Mutating a nanobody against a Variovorax DUF5329 protein

An arginine on a strand of the target, a DUF5329 domain-containing protein from Variovorax, meets the starting nanobody through both a salt bridge and hydrogen bonds. The site also takes in loops and a helical surface bearing aromatic and charged side chains. All structures and outcomes here are computed, and none has been checked by experiment.

Target sequence: MASFRFLRAALLTLLLGASAVLAQATPSDAEDKLIDTLIQRVSKMSAMVFLRNGNEYNAADAAKHMQAKYDYFKKELATAEDFIERCASRSEMTGQAYKVKLNNGAVRDANEFLNSELRALRQQGKKSSG

Starting binder sequence: QVQLQESGGGLVQAGGSLRLSCAASGNISLFELVGWYRQAPGKERELVASIFKDGSTNYADSVKGRFTISRDNAKNTVYLQMNSLKPEDTAVYYCAARFAVFGGRIRPGPNEYDYWGQGTQVTVSS

Predicted complex (target, then binder):
Amino acid sequence: MASFRFLRAALLTLLLGASAVLAQATPSDAEDKLIDTLIQRVSKMSAMVFLRNGNEYNAADAAKHMQAKYDYFKKELATAEDFIERCASRSEMTGQAYKVKLNNGAVRDANEFLNSELRALRQQGKKSSG
Amino acid sequence: QVQLQESGGGLVQAGGSLRLSCAASGNISLFELVGWYRQAPGKERELVASIFKDGSTNYADSVKGRFTISRDNAKNTVYLQMNSLKPEDTAVYYCAARFAVFGGRIRPGPNEYDYWGQGTQVTVSS
């Protein structure tokens, strides 16, 4: 048994673990507002149905759930992209991707849909800034 | 990764008491609802007791007056104190949590929760 390799691996793990703990992030005010804007846009998408764990949710309930997950994980997030990935992409219980059903009956990943919305919002911010 | 870990189960004589604990790896005060469920062999999983973020509670009729749910936010733990245990209380007890509650529903279905614990066996001997 290679006890010297074991001690070296344990020391490296401790250093990396400490760095990971110190890498806490909280979104900037700008990113927080962008996340709030995304959640509000979802809440107003009254024609869309959100699919989670075999259940359908209206947009308002989906937005409420996304807000609650954001509140829980906020200290681990830096960007609106992080928010989409952590809070709006998959079920904690099953790991299955969230889906959205559009007006035309098309079903998409919520992750893809929300990233598309975020890209539009970031493009709008660039135009207004100049 | 958020995890719920139950403990405190075991074998106890009828009329006895147990206290179950559900420890969360994250901040348990941010869940809108934490509940205890139980499942006996061949039966559906049923709600035993639940506690809302605002501290209000709900109990199954079969356990009212005998069981008490409580929360200690400093310890990230929800408890189920079970007194005057009966053989029909024998089951696997599960802790479950959900981030949000919709439409004021007190008794959500199992797939509406965000996290489930692994369960702890409670056996009440006659």
């Amino acid at each position: 048994m290679a006890s010297f390799r074991f001690l070296r691996a344990a020391l490296l793990t401790l250093l990396l673990g400490a760095s990971a703990v110190l890498a806490q992030a909280t979104p900037s005010d700008a990113e927080d507002k962008l996340i709030d804007t995304l959640i509000q846009r979802v809440s107003k998408m009254s024609a869309m149905v959100f699919l989670r764990n075999g259940n359908e949710y209206n947009a308002a309930d989906a937005a409420k759930h996304m807000q609650a997950k954001y509140d829980y994980f906020k200290k681990e997030l830096a960007t609106a992209e992080d928010f989409i990935e952590r809070c709006a992409s998959r079920s904690e219980m099953t790991g299955q991707a969230y889906k959205v059903k559009l007006n035309n009956g098309a079903v998409r990943d919520a992750n893809e849909f929300l990233n598309s919305e975020l890209r539009a919002l970031r493009q709008q911010g660039k135009k207004s800034s100049g | 990764q958020v995890q719920l870990q139950e403990s405190g189960g075991g074998l106890v004589q009828a009329g006895g008491s147990l206290r179950l604990s559900c420890a969360a790896s994250g901040n348990i005060s941010l869940f809108e609802l934490v509940g205890w469920y139980r499942q006996a062999p061949g039966k559906e999983r049923e709600l035993v007791a639940s506690i809302f973020k605002d501290g209000s509670t709900n109990y199954a009729d079969s356990v009212k007056g005998r069981f008490t749910i409580s929360r200690d936010n400093a310890k990230n733990t929800v408890y189920l104190q079970m007194n005057s245990l009966k053989p029909e209380d024998t089951a696997v007890y599960y802790c479950a949590a959900r981030f949000a509650v919709f439409g004021g529903r007190i008794r959500p279905g199992p797939n509406e929760y965000d996290y489930w614990g692994q369960g702890t066996q409670v056996t009440v001997s006659s």

Numbering is sequential along each chain and follows no antibody scheme. Mutations are always in the binder, whose CDR1 and CDR3 loops face the target. Each trial is made from, and compared with, the best design so far.

In the model, does Y115D tighten or loosen the complex? It loosens it greatly. Tyr115 in CDR3 hydrogen-bonds to target Glu92 and rests against it, whereas the variant has no reliable placement. Aspartate removes the ring and probably brings a repelling negative charge toward that glutamate.

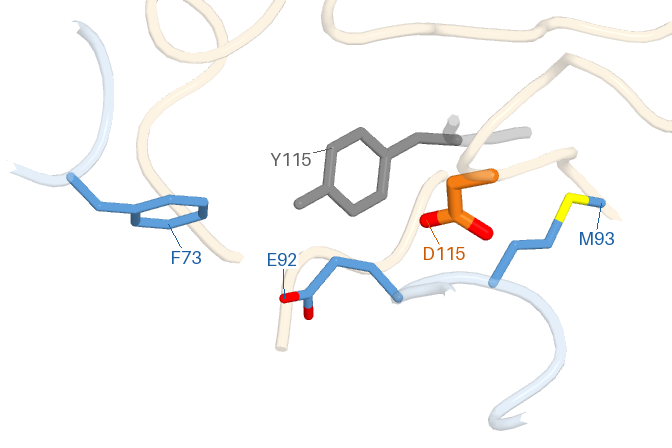
Y115D is shown with the old side chain in gray, the new one in orange, and target Phe73, Glu92 and Met93 in blue. Each close-up shows one of several predicted models, with close polar atoms joined by dashes; only those that persist from model to model count as bonds in the text.

What do F99L, V101D and D114E together do to predicted binding? It declines steeply. Beforehand, binder Phe99 lies against target Ala68, Lys69, Tyr72 and Phe73, Val101 makes a backbone hydrogen bond to target Lys64, and Asp114 engages target Arg52, His65 and Met93. The variant yields no trustworthy complex, and no single mutation can be blamed.

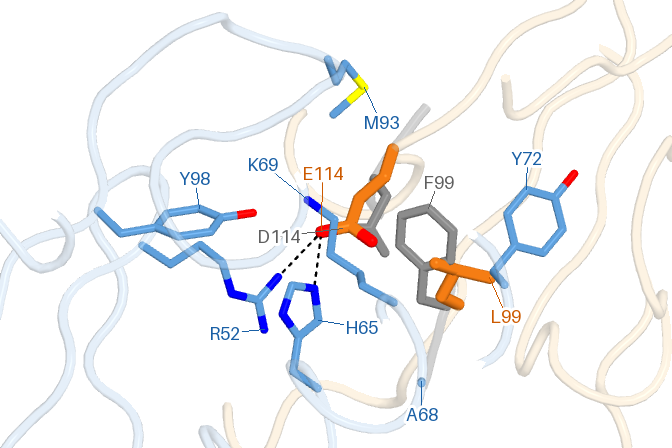
D114E and F99L are shown with target residues including Arg52, His65, Tyr72 and Met93.

Is the P110L variant predicted to bind less well? No, it is predicted to bind better, and P110L is carried forward. Proline and leucine alike only graze target Met93, so the contacts do not explain the gain. Replacing proline may let CDR3 settle differently.

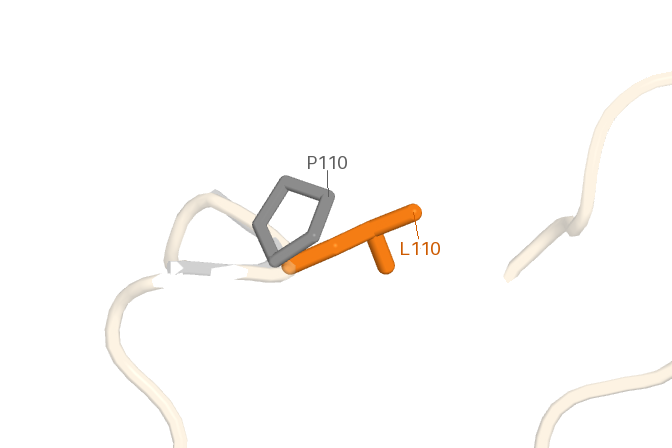
P110L is shown with no target residue close enough to draw.

Is the A100V version a better binder in the model? No, the two are about level, so alanine stays. Ala100 in CDR3 touches target Lys64 and His65, while valine touches only the lysine. Binder Val2 leaves target Tyr72 and Phe73, and binder Glu32 loses a salt bridge to target Lys64. New packing, of binder Gln3 on target Phe73 and binder Asp114 on target His65, may compensate.

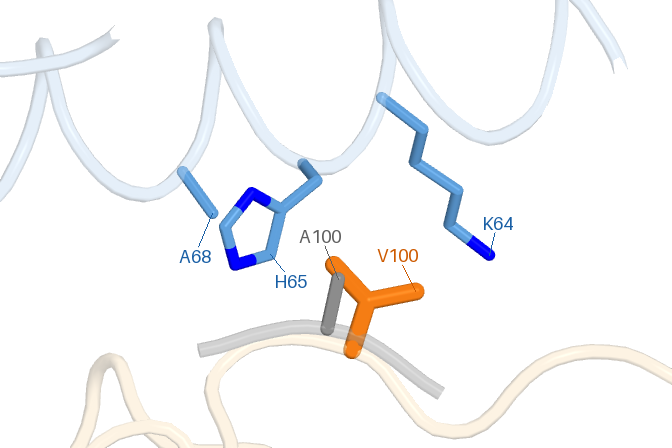
A100V is shown with target Lys64, His65 and Ala68.

Should we expect the I106R variant to bind worse? No, predicted binding improves, and I106R joins P110L. Neither side chain at this CDR3 position makes lasting contact with the target. Binder Asp114 gains packing against target His65, so the benefit may be indirect.

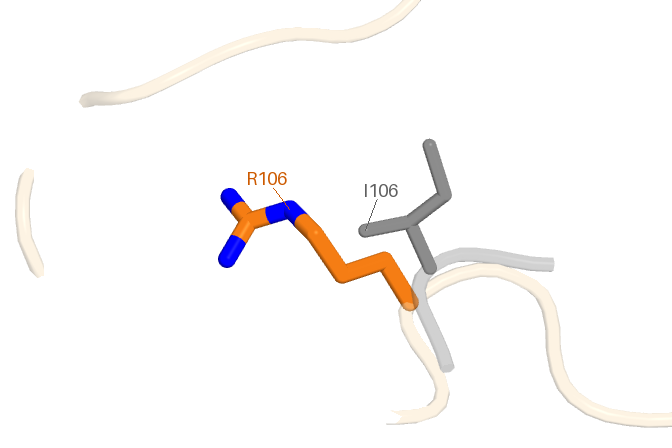
I106R is shown with no target residue within drawing range.

Y113I: keep or toss? Toss, as predicted binding worsens. Both residues make the same backbone hydrogen bond to target Arg52, but neighbouring binder Glu112 loses its hydrogen bond to target Tyr57. The binder's tyrosine may help shape this stretch of CDR3.

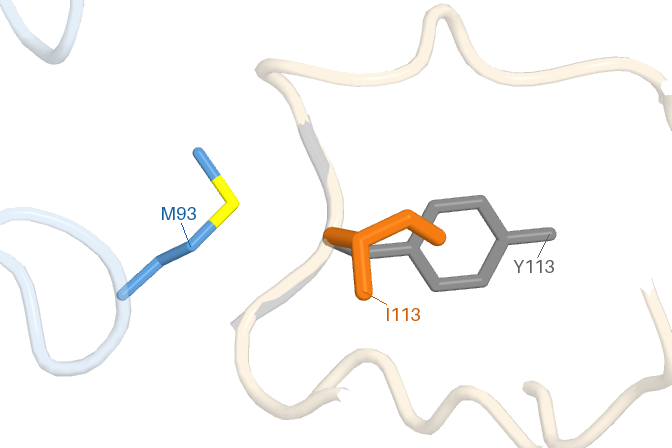
Y113I is shown with target Met93.

Does F102I tighten or loosen the modelled complex? It loosens it. Phe102 in CDR3 lies against target Tyr57, Asp61 and His65, and isoleucine loses the histidine. A flat ring probably spans this patch better than a branched chain, even though binder Gly103 gains a backbone hydrogen bond to target Asp61.

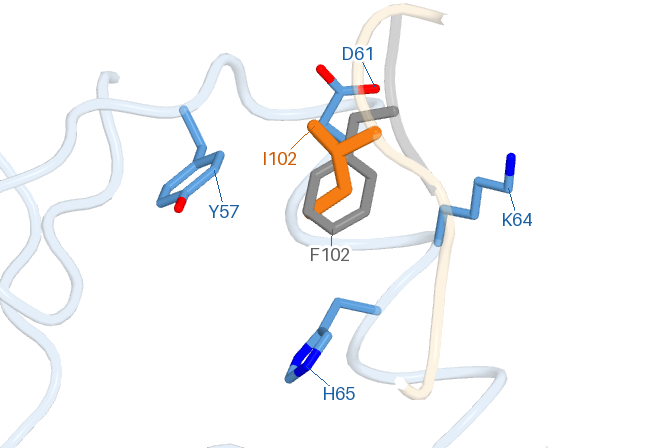
F102I is shown with target Tyr57, Asp61, Lys64 and His65.

In brief, what is the predicted binding consequence of F99R? A large decline. Binder Phe99 covers the target's helical His65, Ala68, Lys69, Tyr72 and Phe73, while the arginine variant finds no dependable fit. A positive charge probably suits neither this largely nonpolar patch nor its lysine.

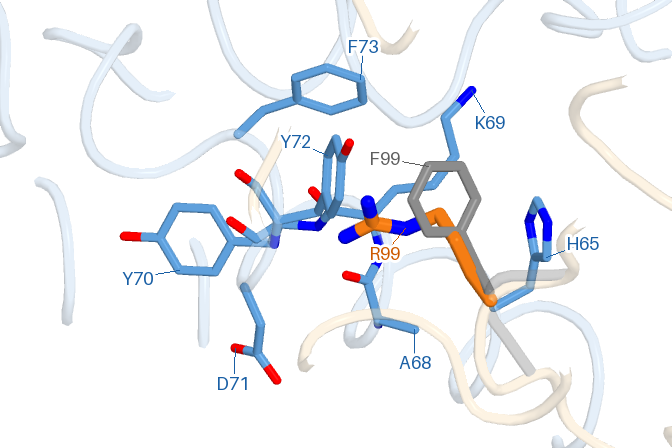
F99R is laid onto the earlier design's pose, with target residues including His65, Lys69, Tyr72 and Phe73.

Does the Y115N variant bind less well in the model? Yes, less well. Asparagine merely brushes target Glu92 and Met93, apparently too short to reproduce tyrosine's packing and hydrogen bond with the glutamate. Binder Val2 gains contact with that glutamate, but binder Phe99 leaves target His65. Target Arg52 also loses a backbone hydrogen bond from binder Asn111 and now has the like charge of binder Arg98 nearby.

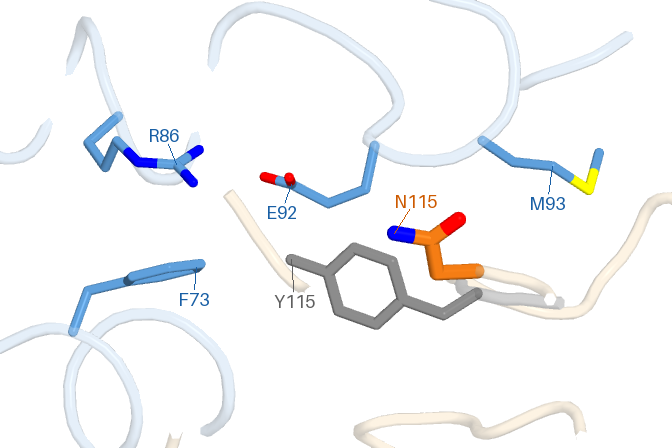
Y115N is shown with target Phe73, Arg86, Glu92 and Met93.

Does A100S make a better predicted binder? No, a poorer one. Serine touches target Lys64 and His65 just as alanine does, so the contacts offer no explanation. Its hydroxyl may give up water without gaining a hydrogen-bond partner.

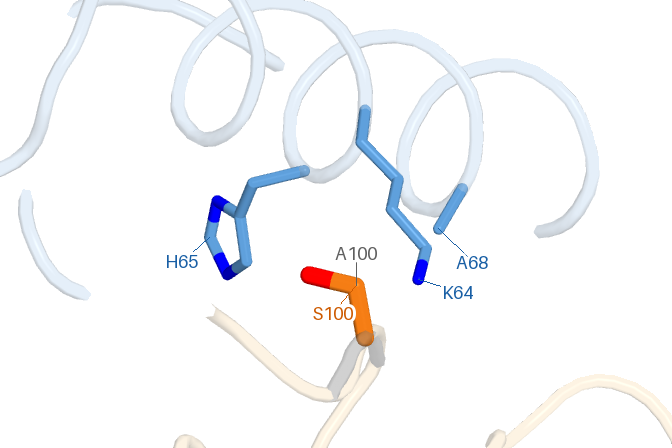
A100S is shown with target Lys64, His65 and Ala68.

Is the F99W variant expected to bind worse? Yes, far worse. Tryptophan keeps most of phenylalanine's contacts but loses target Phe73. Although binder Leu30 gains target Asp71, binder Phe31 leaves target Tyr72, and binder Glu112 and Asp114 lose their hydrogen bonds to target Tyr57 and Met93, respectively. The larger ring may push the surrounding interface out of place.

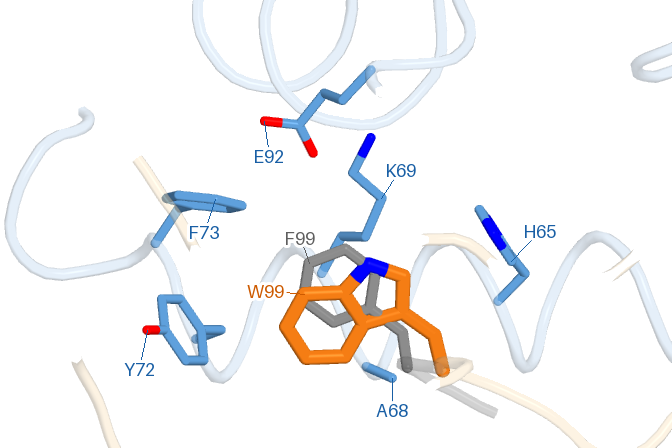
F99W is shown with target residues including Ala68, Lys69, Tyr72 and Phe73.

G26L, D114V and Y115K together: keep or toss? Toss, as predicted binding falls sharply. Beforehand, Gly26 in CDR1 makes a backbone hydrogen bond to target Tyr72, binder Asp114 pairs with target Arg52 and bonds to target His65 and Met93, and binder Tyr115 holds target Glu92. Afterward, the binder cannot be placed with confidence. Valine cannot form the salt bridge, but its share of the damage is unknown.

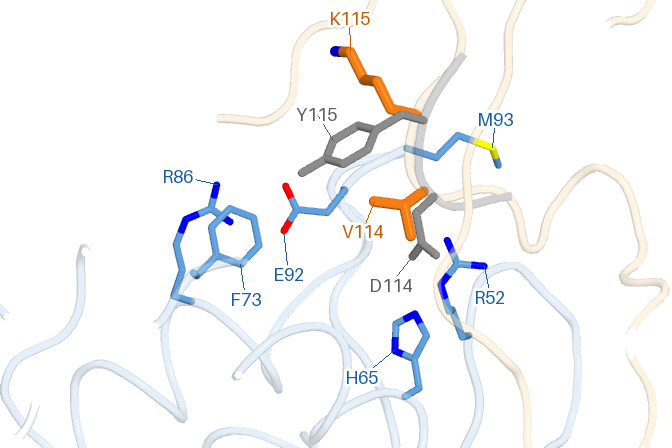
D114V and Y115K are laid onto the earlier design's pose, with target residues including Arg52, His65, Glu92 and Met93.

Does Y113A tighten or loosen the computed complex? It loosens it greatly. This position's backbone hydrogen bond to target Arg52 survives, but the one from binder Asn111 disappears, as does the bond from binder Glu112 to target Tyr57. Alanine fares worse than isoleucine, suggesting that bulk here supports the loop.

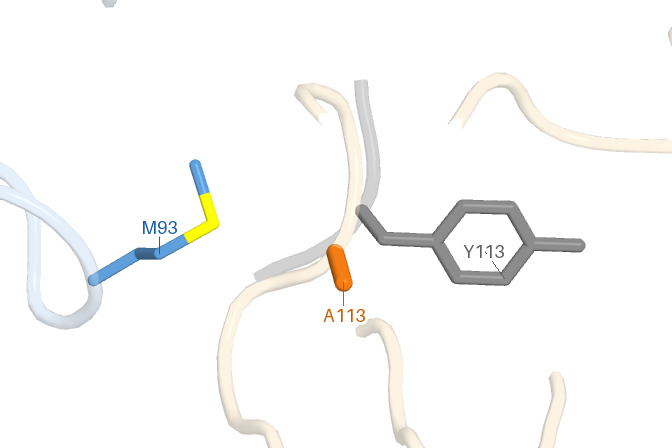
Y113A is shown with target Met93.

What happens to predicted binding with L110G? It drops a long way. Glycine, like leucine, only skims target Met93. Elsewhere, binder Leu30 gains target Asp71, and binder Glu112 loses its bond to target Tyr57. If proline restricts CDR3 too much, glycine may leave it too flexible.

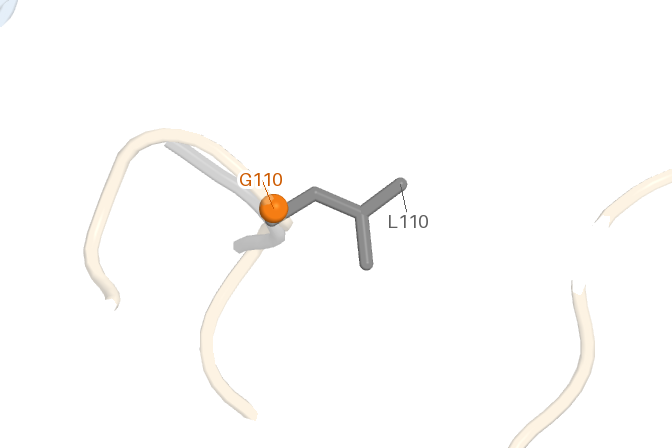
L110G is shown with no target residue near enough to draw.

Is the E112Q variant predicted to bind less well? Yes, it is. Glu112 in CDR3 hydrogen-bonds to target Tyr57, whereas glutamine makes only glancing contact with target Arg52, Asn55 and Tyr57. The charged carboxylate is probably the better acceptor for the tyrosine hydroxyl.

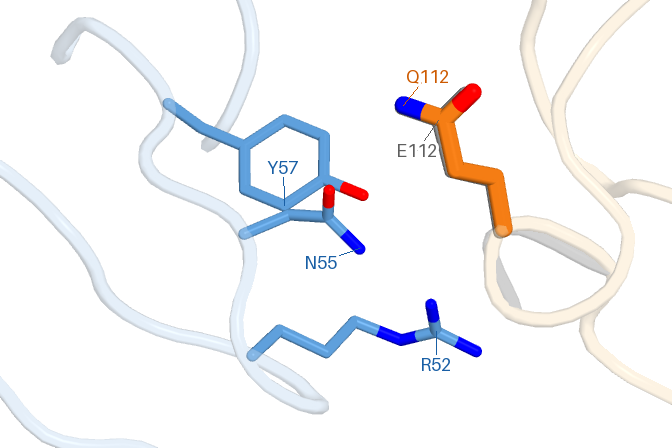
E112Q is shown with target Arg52, Asn55 and Tyr57.

Is the Y113F version the better binder in the model? No, it is the poorer one. The backbone hydrogen bond to target Arg52 persists, and the contacts leave the decline unexplained. Since only the hydroxyl is removed, tyrosine seems to contribute more than bulk.

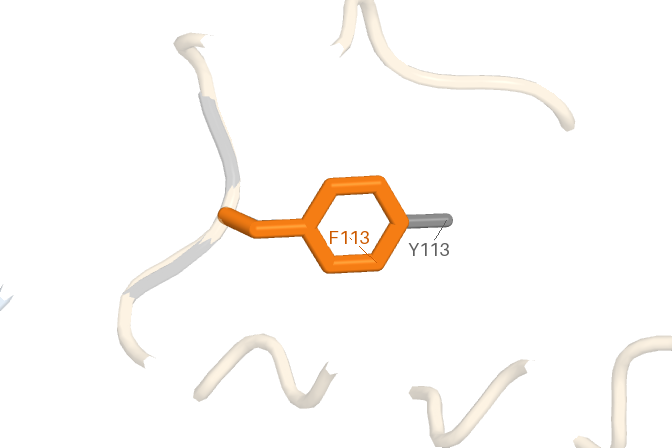
Y113F is shown with no target residue close enough to draw.

Should we expect L30Y, R98G and A100V together to worsen binding? No, predicted binding improves, and all three are kept. In CDR1, Tyr30 retains leucine's contact with target Tyr72 and adds target Asp71. In CDR3, Gly98 gives up arginine's faint contact with target Tyr57, while Val100 touches target Lys64 and His65 as alanine does.

Around them, target Arg52 gains packing from binder Phe102 and takes a backbone hydrogen bond from binder Glu112 in place of Asn111, which now rests against target Met93. Binder Gly26 loses its bond to target Tyr72, and binder Phe99 leaves target His65. A broader side chain in CDR1, or less positive charge near target Arg52, could help, but neither is tested alone, and A100V by itself is about neutral in an earlier design.

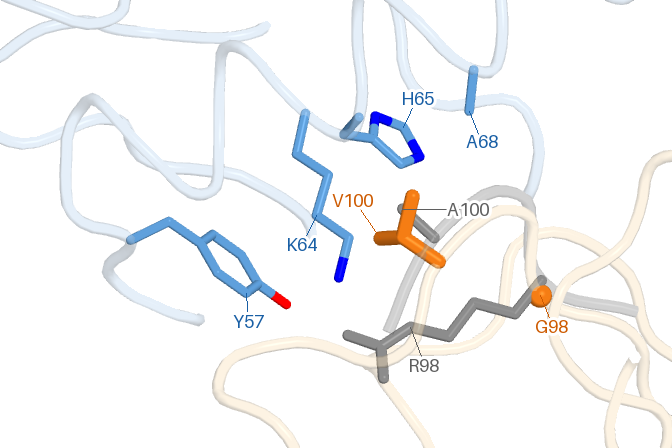
A100V and R98G are shown with target Tyr57, Lys64, His65 and Ala68.

The best design overall carries L30Y, R98G, A100V, I106R and P110L. It is predicted to bind far better than the starting nanobody, and its interface is modelled with confidence.

Final binder sequence: QVQLQESGGGLVQAGGSLRLSCAASGNISYFELVGWYRQAPGKERELVASIFKDGSTNYADSVKGRFTISRDNAKNTVYLQMNSLKPEDTAVYYCAAGFVVFGGRRRPGLNEYDYWGQGTQVTVSS

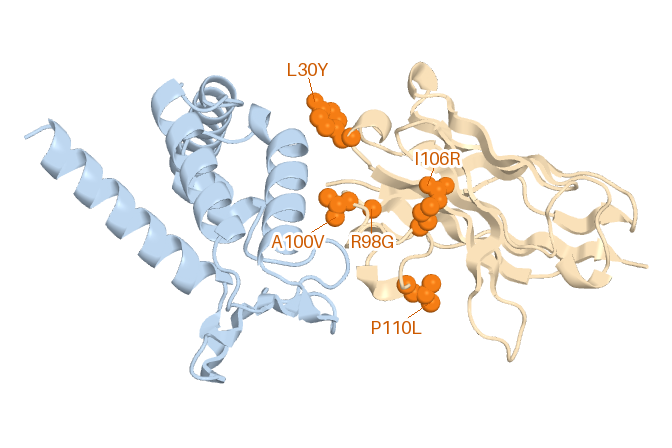
The whole final complex is shown with the target in pale blue, the binder in pale orange, and side chains that differ from the start as orange spheres.

Against this target's helical surface, the predictions favor well-fitted aromatic rings: binder Phe99 and Phe102, with Tyr30 and Phe31 beside target Tyr72. A small nonpolar residue, alanine or valine, suits binder position 100. Across the strands and loops, they favor binder Asp114 paired with target Arg52, binder Tyr115 against target Glu92, and backbone hydrogen bonds from binder positions 111 to 113. The binder's Glu112 is preferred to glutamine, and its Arg106, Leu110 and Tyr113 are favored despite little side-chain contact with the target. The binder changes to avoid, by these predictions, are arginine or tryptophan at 99, serine at 100, glycine at 110, and smaller side chains at 102, 113 or 115.